User: My target is a DUF1878 family protein from Peribacillus.

Target sequence: MNQEEKIKELEYELFLLKHAFFKLQASMAPNLKSRYYELLSHGFTEQEVSELDRFFMWVYGTKNYPTKEEMRKKMADIKNMEMEELHIASVKKILLAYQADGVFPVIDFILEDFQNVDVNTEK

Starting minibinder sequence: PTPEERAIAGFRQALQALRAKVEAASGDELIELKKQLKEVMMAIMEVYEENPGSDVRIMRALLESAQDSINLADRKLAQ

Folding the sequences together gives this model.
Amino acid sequence: MNQEEKIKELEYELFLLKHAFFKLQASMAPNLKSRYYELLSHGFTEQEVSELDRFFMWVYGTKNYPTKEEMRKKMADIKNMEMEELHIASVKKILLAYQADGVFPVIDFILEDFQNVDVNTEK
Amino acid sequence: PTPEERAIAGFRQALQALRAKVEAASGDELIELKKQLKEVMMAIMEVYEENPGSDVRIMRALLESAQDSINLADRKLAQ
């Protein structure tokens, strides 16, 4: 098997694993709040995750906490999406997953502006 | 090694030592160790702030290590 065929087979195995994992999560841990689960669910690339994490480090250092609209726009820009394509509920879900992992303390302050955002309207 | 590289190595050593202490500790010792772990996390953030060209993946891994030890301490406290 050449390297291209090995890569395609690995990609297919990852596809199967990802979908089996999502089924398992929905069945056995529907309230899972995990940073890496939520990033995977939204299709973040490694570079996009690095850009998002760098932004959180920058916010911590500067204390320039974004509004919920600024956070939505930043995350959409990182994902190369139109802001309207990234629902505010999805932004909050990602932030809640980051908060649950505890790795970036700044998330607590960012989430203060999201109190009135309902996450149950988006998956 | 650069001053940043020395700081990163120091954080790895401190976090490894603190992890071992959390694994061995109980009761009020765990509360003090969590405080020390949070102080290390703040120091990591300060080094990153002073060195904004730093690789965020390295700093994130250090923060994750500290938080993993905090989570262990919390699980032990809940027992």

What is the site like?

Model: It is mostly helical. The target offers nonpolar surface at M57, Y60, V103, F104 and P105, along with the charged R35, E46, D53 and R54. The 79-residue binder faces it with helices 2 and 3. All structures and outcomes here are computed predictions, not measurements, and real binding may differ. Each step is compared with the template, the best design so far.

User: What does R60I do in the binder's helix 3?

Model: Predicted binding is essentially unchanged, so the template stays. Binder R60 forms a salt bridge with target D53 and touches F104, but sits near the target's positive R35. Isoleucine rests against D53 and F104. Relief from repulsion may offset the lost salt bridge.

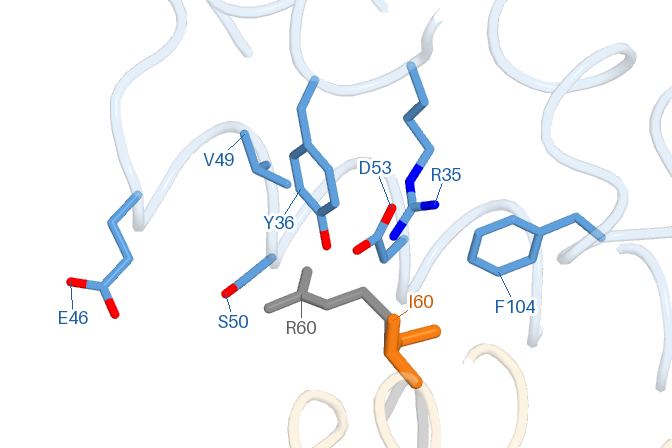
R60I near target R35, D53 and F104, with the old side chain gray, the new one orange and target residues blue. Only one of the repeated predictions is pictured each time, with dashes for its possible hydrogen bonds; the text follows the consensus of the predictions, so the two can differ.

User: And R60V?

Model: R60V improves predicted binding and enters the template. Like isoleucine, valine removes the charge near target R35 and touches D53 and F104. Its smaller size may fit more easily, though these shared contacts do not explain the difference.

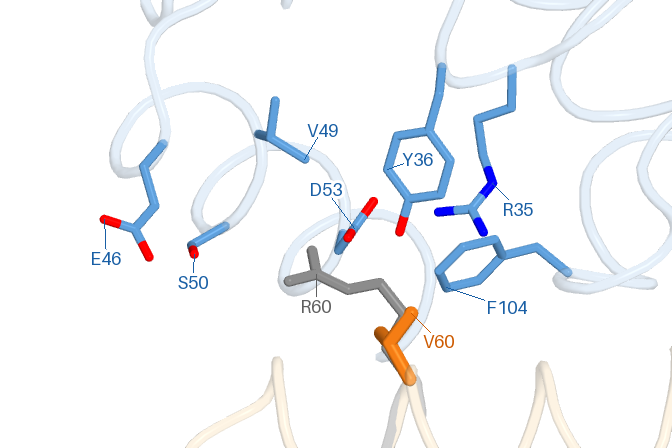
R60V with target R35, D53 and F104.

User: What happens with L63F?

Model: Predicted binding is greatly reduced, and leucine stays. In helix 3, L63 lies against target M57 and V103. The variant cannot be placed reliably on the target, so its contacts are unknown; the ring may be too bulky.

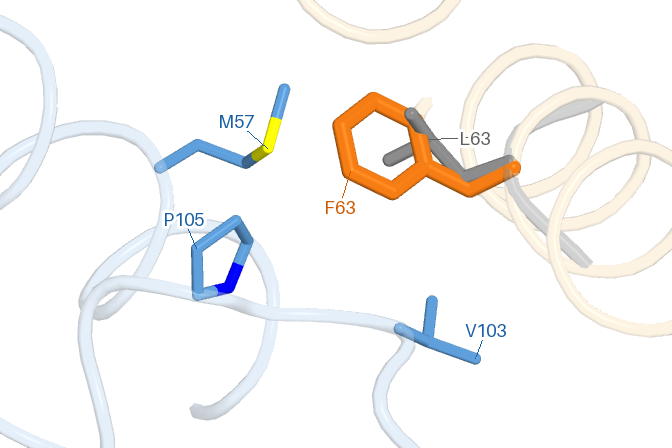
L63F overlaid on the template's pose, with target M57, V103 and P105.

User: How about E49L in helix 2?

Model: This mutation improves predicted binding and is carried forward. The glutamate touches target G61, while leucine reaches both G61 and Y60. A nonpolar side chain plausibly suits a surface made of an aromatic ring and the exposed backbone of a glycine.

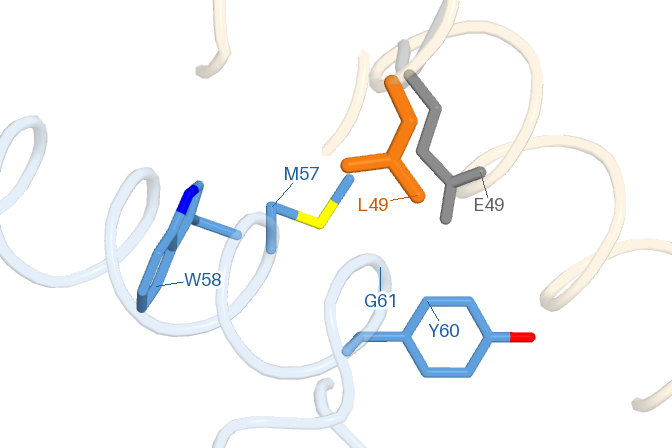
E49L beside target Y60 and G61.

User: What does the binder's E46D do?

Model: Predicted binding is improved, so D46 joins the template. Glutamate at this helix 2 position only grazes target Y60, whereas aspartate hydrogen-bonds to it. The charge is the same, which suggests that the shorter side chain positions its carboxylate better.

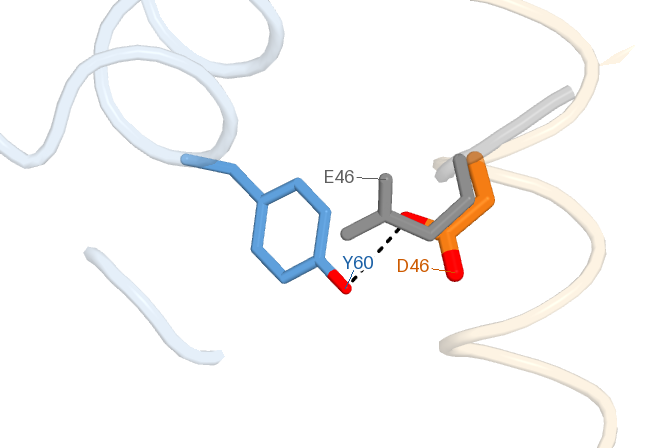
Binder E46D beside target Y60.

User: And D46S at the same position?

Model: D46S reduces predicted binding, and aspartate is kept. The hydrogen bond to target Y60 disappears, and serine finds no lasting contact, perhaps because it is too short. Binder E64 gains contact with target V103, apparently without making up the loss.

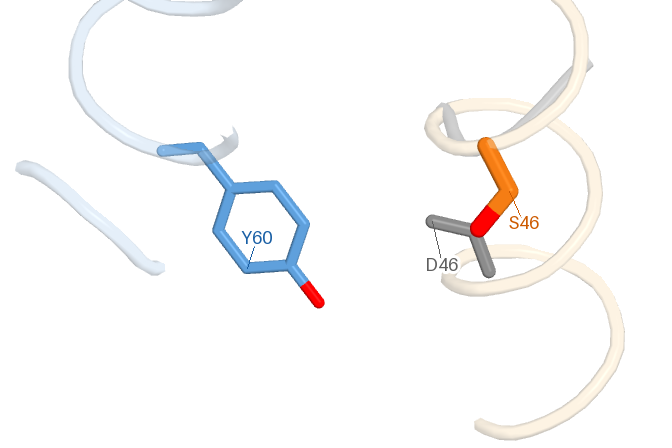
D46S beside target Y60.

User: How does M45F fare?

Model: It reduces predicted binding and is dropped. From helix 2, M45 nestles against target M57, Y60 and P105. Phenylalanine keeps these and adds F104, and binder M42 now touches target Y60, but binder D46 loses its hydrogen bond to that tyrosine. The extra packing may come at the expense of a neighbor's geometry.

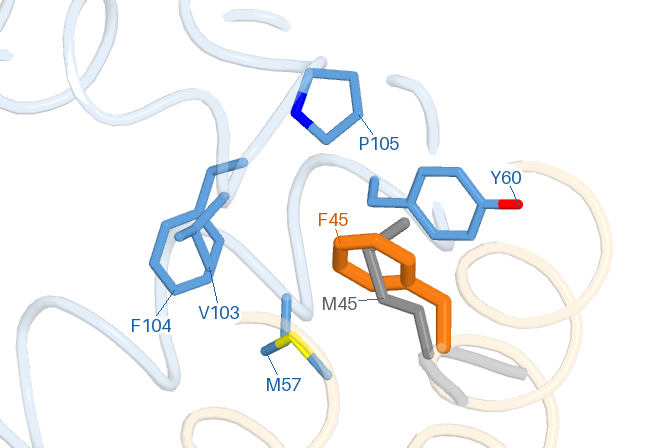
M45F among target M57, Y60, F104 and P105.

User: What about V56I and M59Y together?

Model: The pair improves predicted binding, and both helix 3 mutations are kept. V56 contacts target S50, D53 and R54, and the longer isoleucine also reaches M57. Binder M59 only brushes target M57, and tyrosine makes no consistent target contact. The added packing at 56 is a possible cause, but this step cannot separate the two mutations.

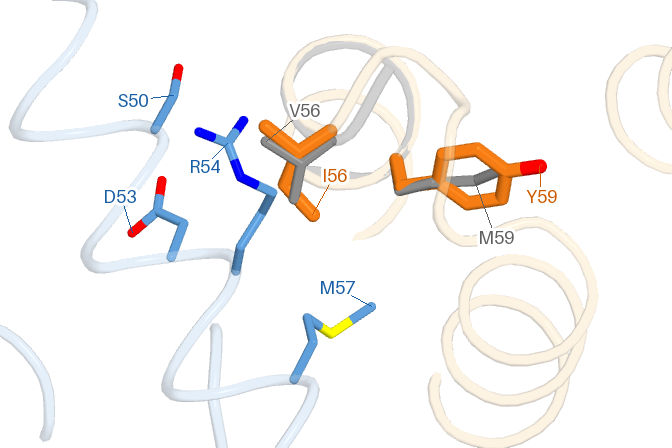
V56I and M59Y with target S50, D53, R54 and M57.

User: What does L63F do on this template?

Model: Predicted binding is again sharply reduced, so L63 remains. Leucine here touches target V103, while the variant has no dependable bound arrangement. The same result in two backgrounds suggests that the position itself tolerates the ring poorly.

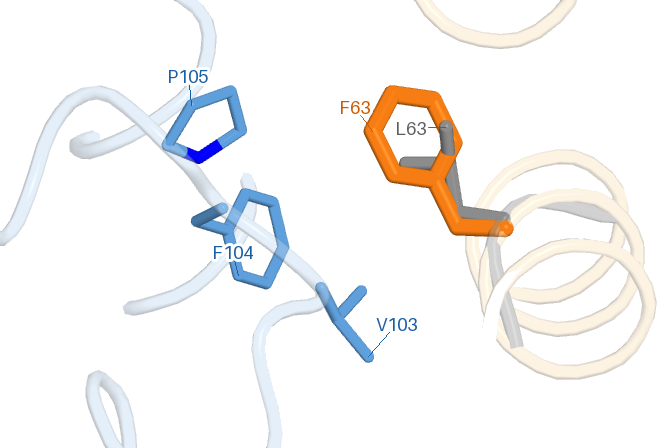
L63F superimposed on the template's pose, with target V103, F104 and P105.

User: And D46W?

Model: A large reduction in predicted binding follows, and the template keeps aspartate. Tryptophan replaces the carboxylate that hydrogen-bonds to target Y60 with a bulky ring system. Either the loss or the bulk could matter, but the modelled complex is too uncertain to say.

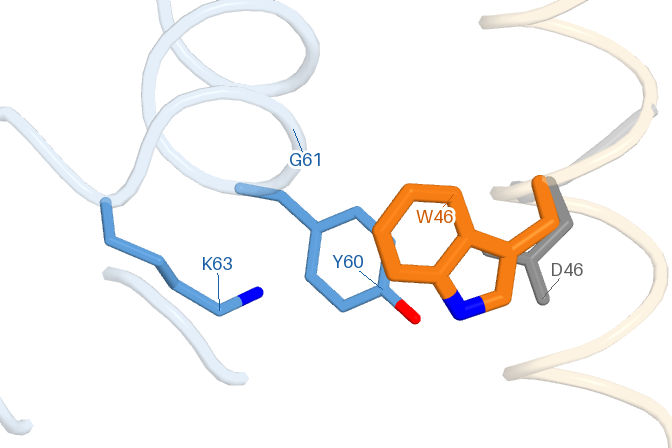
D46W overlaid on the template's pose, with target Y60, G61 and K63.

User: What comes of V60Y in the binder?

Model: Predicted binding is strongly reduced, so valine stays. Valine rests on target D53. Tyrosine instead hydrogen-bonds to target R35 and D101 and presses against R35, V103 and F104. Meanwhile, binder E64 loses its salt bridge to R35 and sits near the negative D101, and binder I56 loses target M57. The large ring seems to make its own contacts by disturbing others.

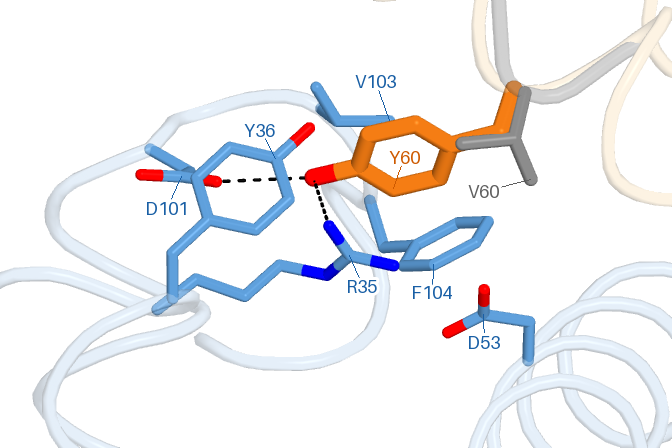
Binder V60Y among target R35, D53, D101, V103 and F104.

User: How about Y48D with E64Q?

Model: Together they greatly reduce predicted binding, and neither is kept. In helix 2, Y48 lies against target M57; aspartate retains that contact and adds a salt bridge to R54. In helix 3, E64 forms a salt bridge with target R35 and both touches and hydrogen-bonds to Y36; glutamine hydrogen-bonds to R35 and touches V103. Binder L49 and S54 also gain contacts. Losing the aromatic ring may outweigh these gains, though this step alone cannot assign the cause.

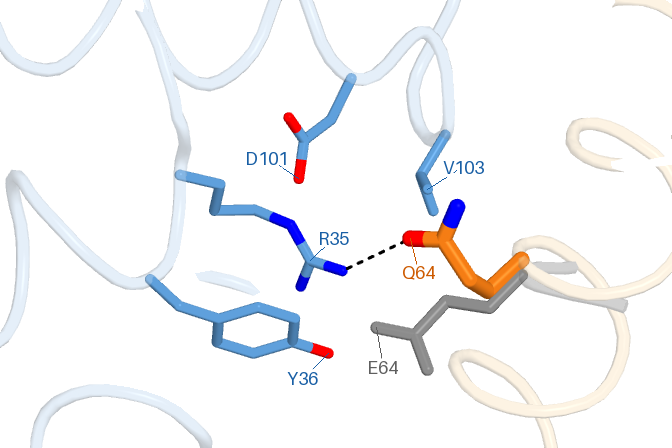
E64Q with target R35, Y36, D101 and V103.

User: What does R19E do?

Model: It leaves predicted binding about the same and is not adopted. This position is in helix 1, where neither arginine nor glutamate keeps contact with the target, probably explaining why reversing the charge matters little.

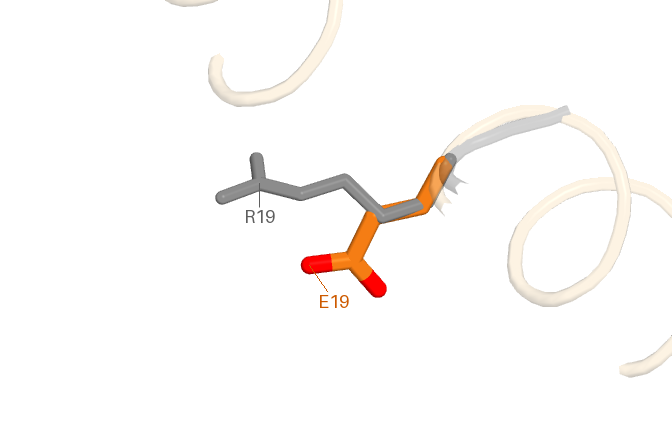
R19E, with no target residue near enough to draw.

User: And V60L?

Model: Predicted binding is reduced, so the template retains valine. Leucine keeps the contact with target D53 and adds F104, but binder I56 loses target M57, as it does with tyrosine at 60. A longer side chain here may shift the neighboring turn of the helix.

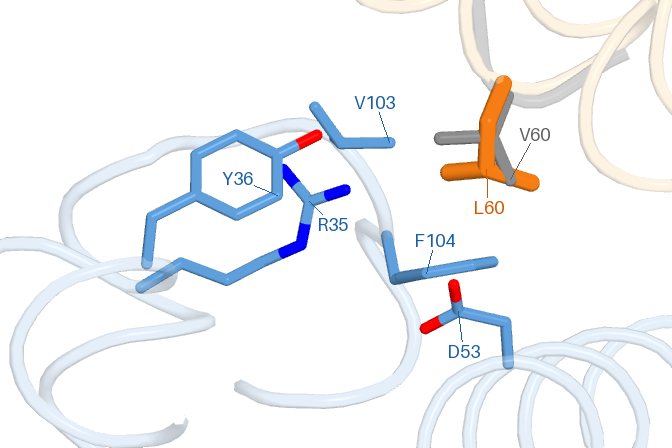
V60L near target D53 and F104.

User: What happens with L49D?

Model: L49D reduces predicted binding severely, and leucine stays. L49 covers target Y60 and G61, while the variant yields no trustworthy placement. Since glutamate also ranks below leucine, this patch probably prefers a nonpolar partner to an acidic one.

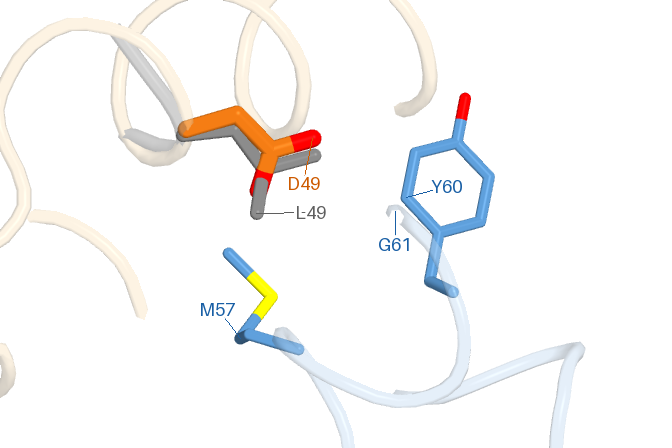
L49D superimposed on the template's pose, with target M57, Y60 and G61.

User: What about E64Q alone?

Model: Predicted binding is effectively unchanged, and E64 stays. Glutamine trades the salt bridge with target R35 for a hydrogen bond, and the Y36 contacts for one with V103. That exchange appears roughly neutral, which points to Y48D, alone or in combination, as the source of the earlier pair's loss.

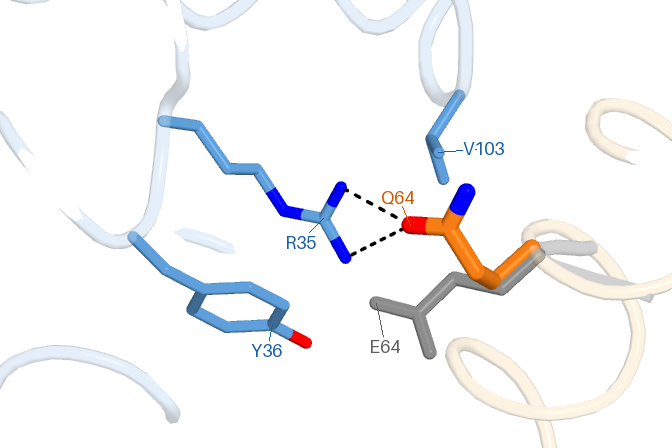
E64Q beside target R35, Y36 and V103.

User: How does the binder's R57K fare?

Model: Predicted binding is reduced, so arginine remains. At this helix 3 position, both side chains touch target E46 and form a salt bridge with it, so the contacts do not explain the result. Arginine's broader charged group may pair better with the carboxylate.

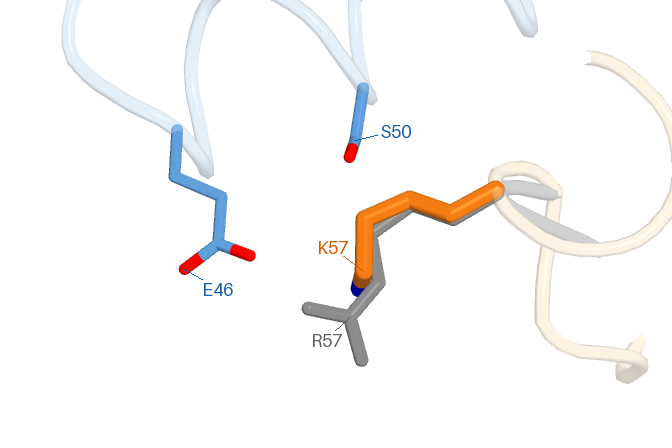
R57K near target E46 and S50.

User: And M41W?

Model: This mutation reduces predicted binding and is left out. In helix 2, M41 touches target V103. Tryptophan hydrogen-bonds to the V103 backbone and reaches target Y60 and P105, while binder E64 and Q67 gain contact with V103. However, binder M45 loses target P105, D46 loses its hydrogen bond to Y60, and L63 loses V103. The bulky ring seems to displace its neighbors.

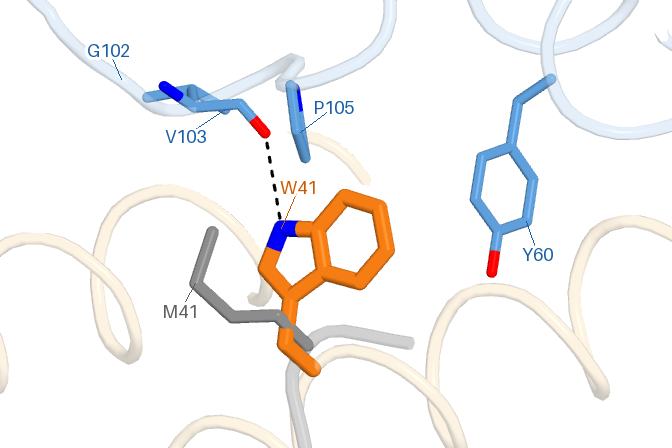
M41W among target Y60, V103 and P105.

User: Which design ranks highest overall?

Model: The one carrying E46D, E49L, V56I, M59Y and R60V. Its predicted binding is greatly improved over the start, and its interface is modelled with confidence.

Final sequence: PTPEERAIAGFRQALQALRAKVEAASGDELIELKKQLKEVMMAIMDVYLENPGSDIRIYVALLESAQDSINLADRKLAQ

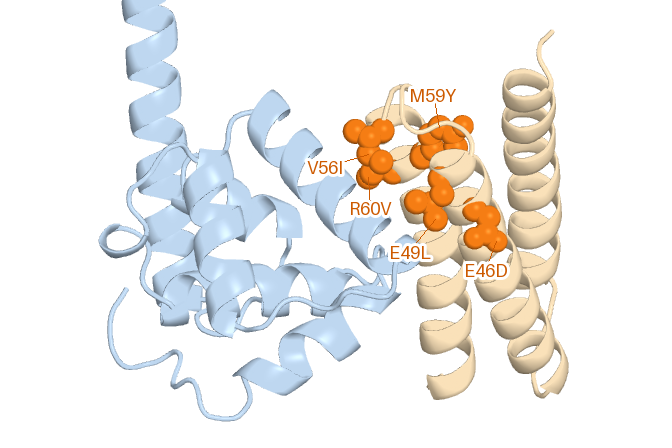
The whole final complex, with the target pale blue, the binder pale orange and side chains that differ from the start as orange spheres.

User: What does this target want from a binder?

Model: The predictions favor a closely fitted nonpolar face. On helix 2, binder M41, M45, Y48 and L49 cover target M57, Y60, G61, V103 and P105. On helix 3, binder L63 meets target V103, a compact valine at 60 meets D53, and I56, favored together with Y59, lies along the target helix from S50 to M57.

Around that face, they favor aspartate at binder 46 to hydrogen-bond with target Y60, arginine at 57 to pair with target E46, and either glutamate or glutamine at 64 to engage target R35.

They disfavor aromatic replacements at binder 41, 45, 46, 60 and 63, leucine at 60, serine at 46, lysine at 57, and acidic residues at 49 and probably 48. Larger side chains often add contacts while their neighbors lose some, so the predictions favor mutations that leave the surrounding interface largely intact.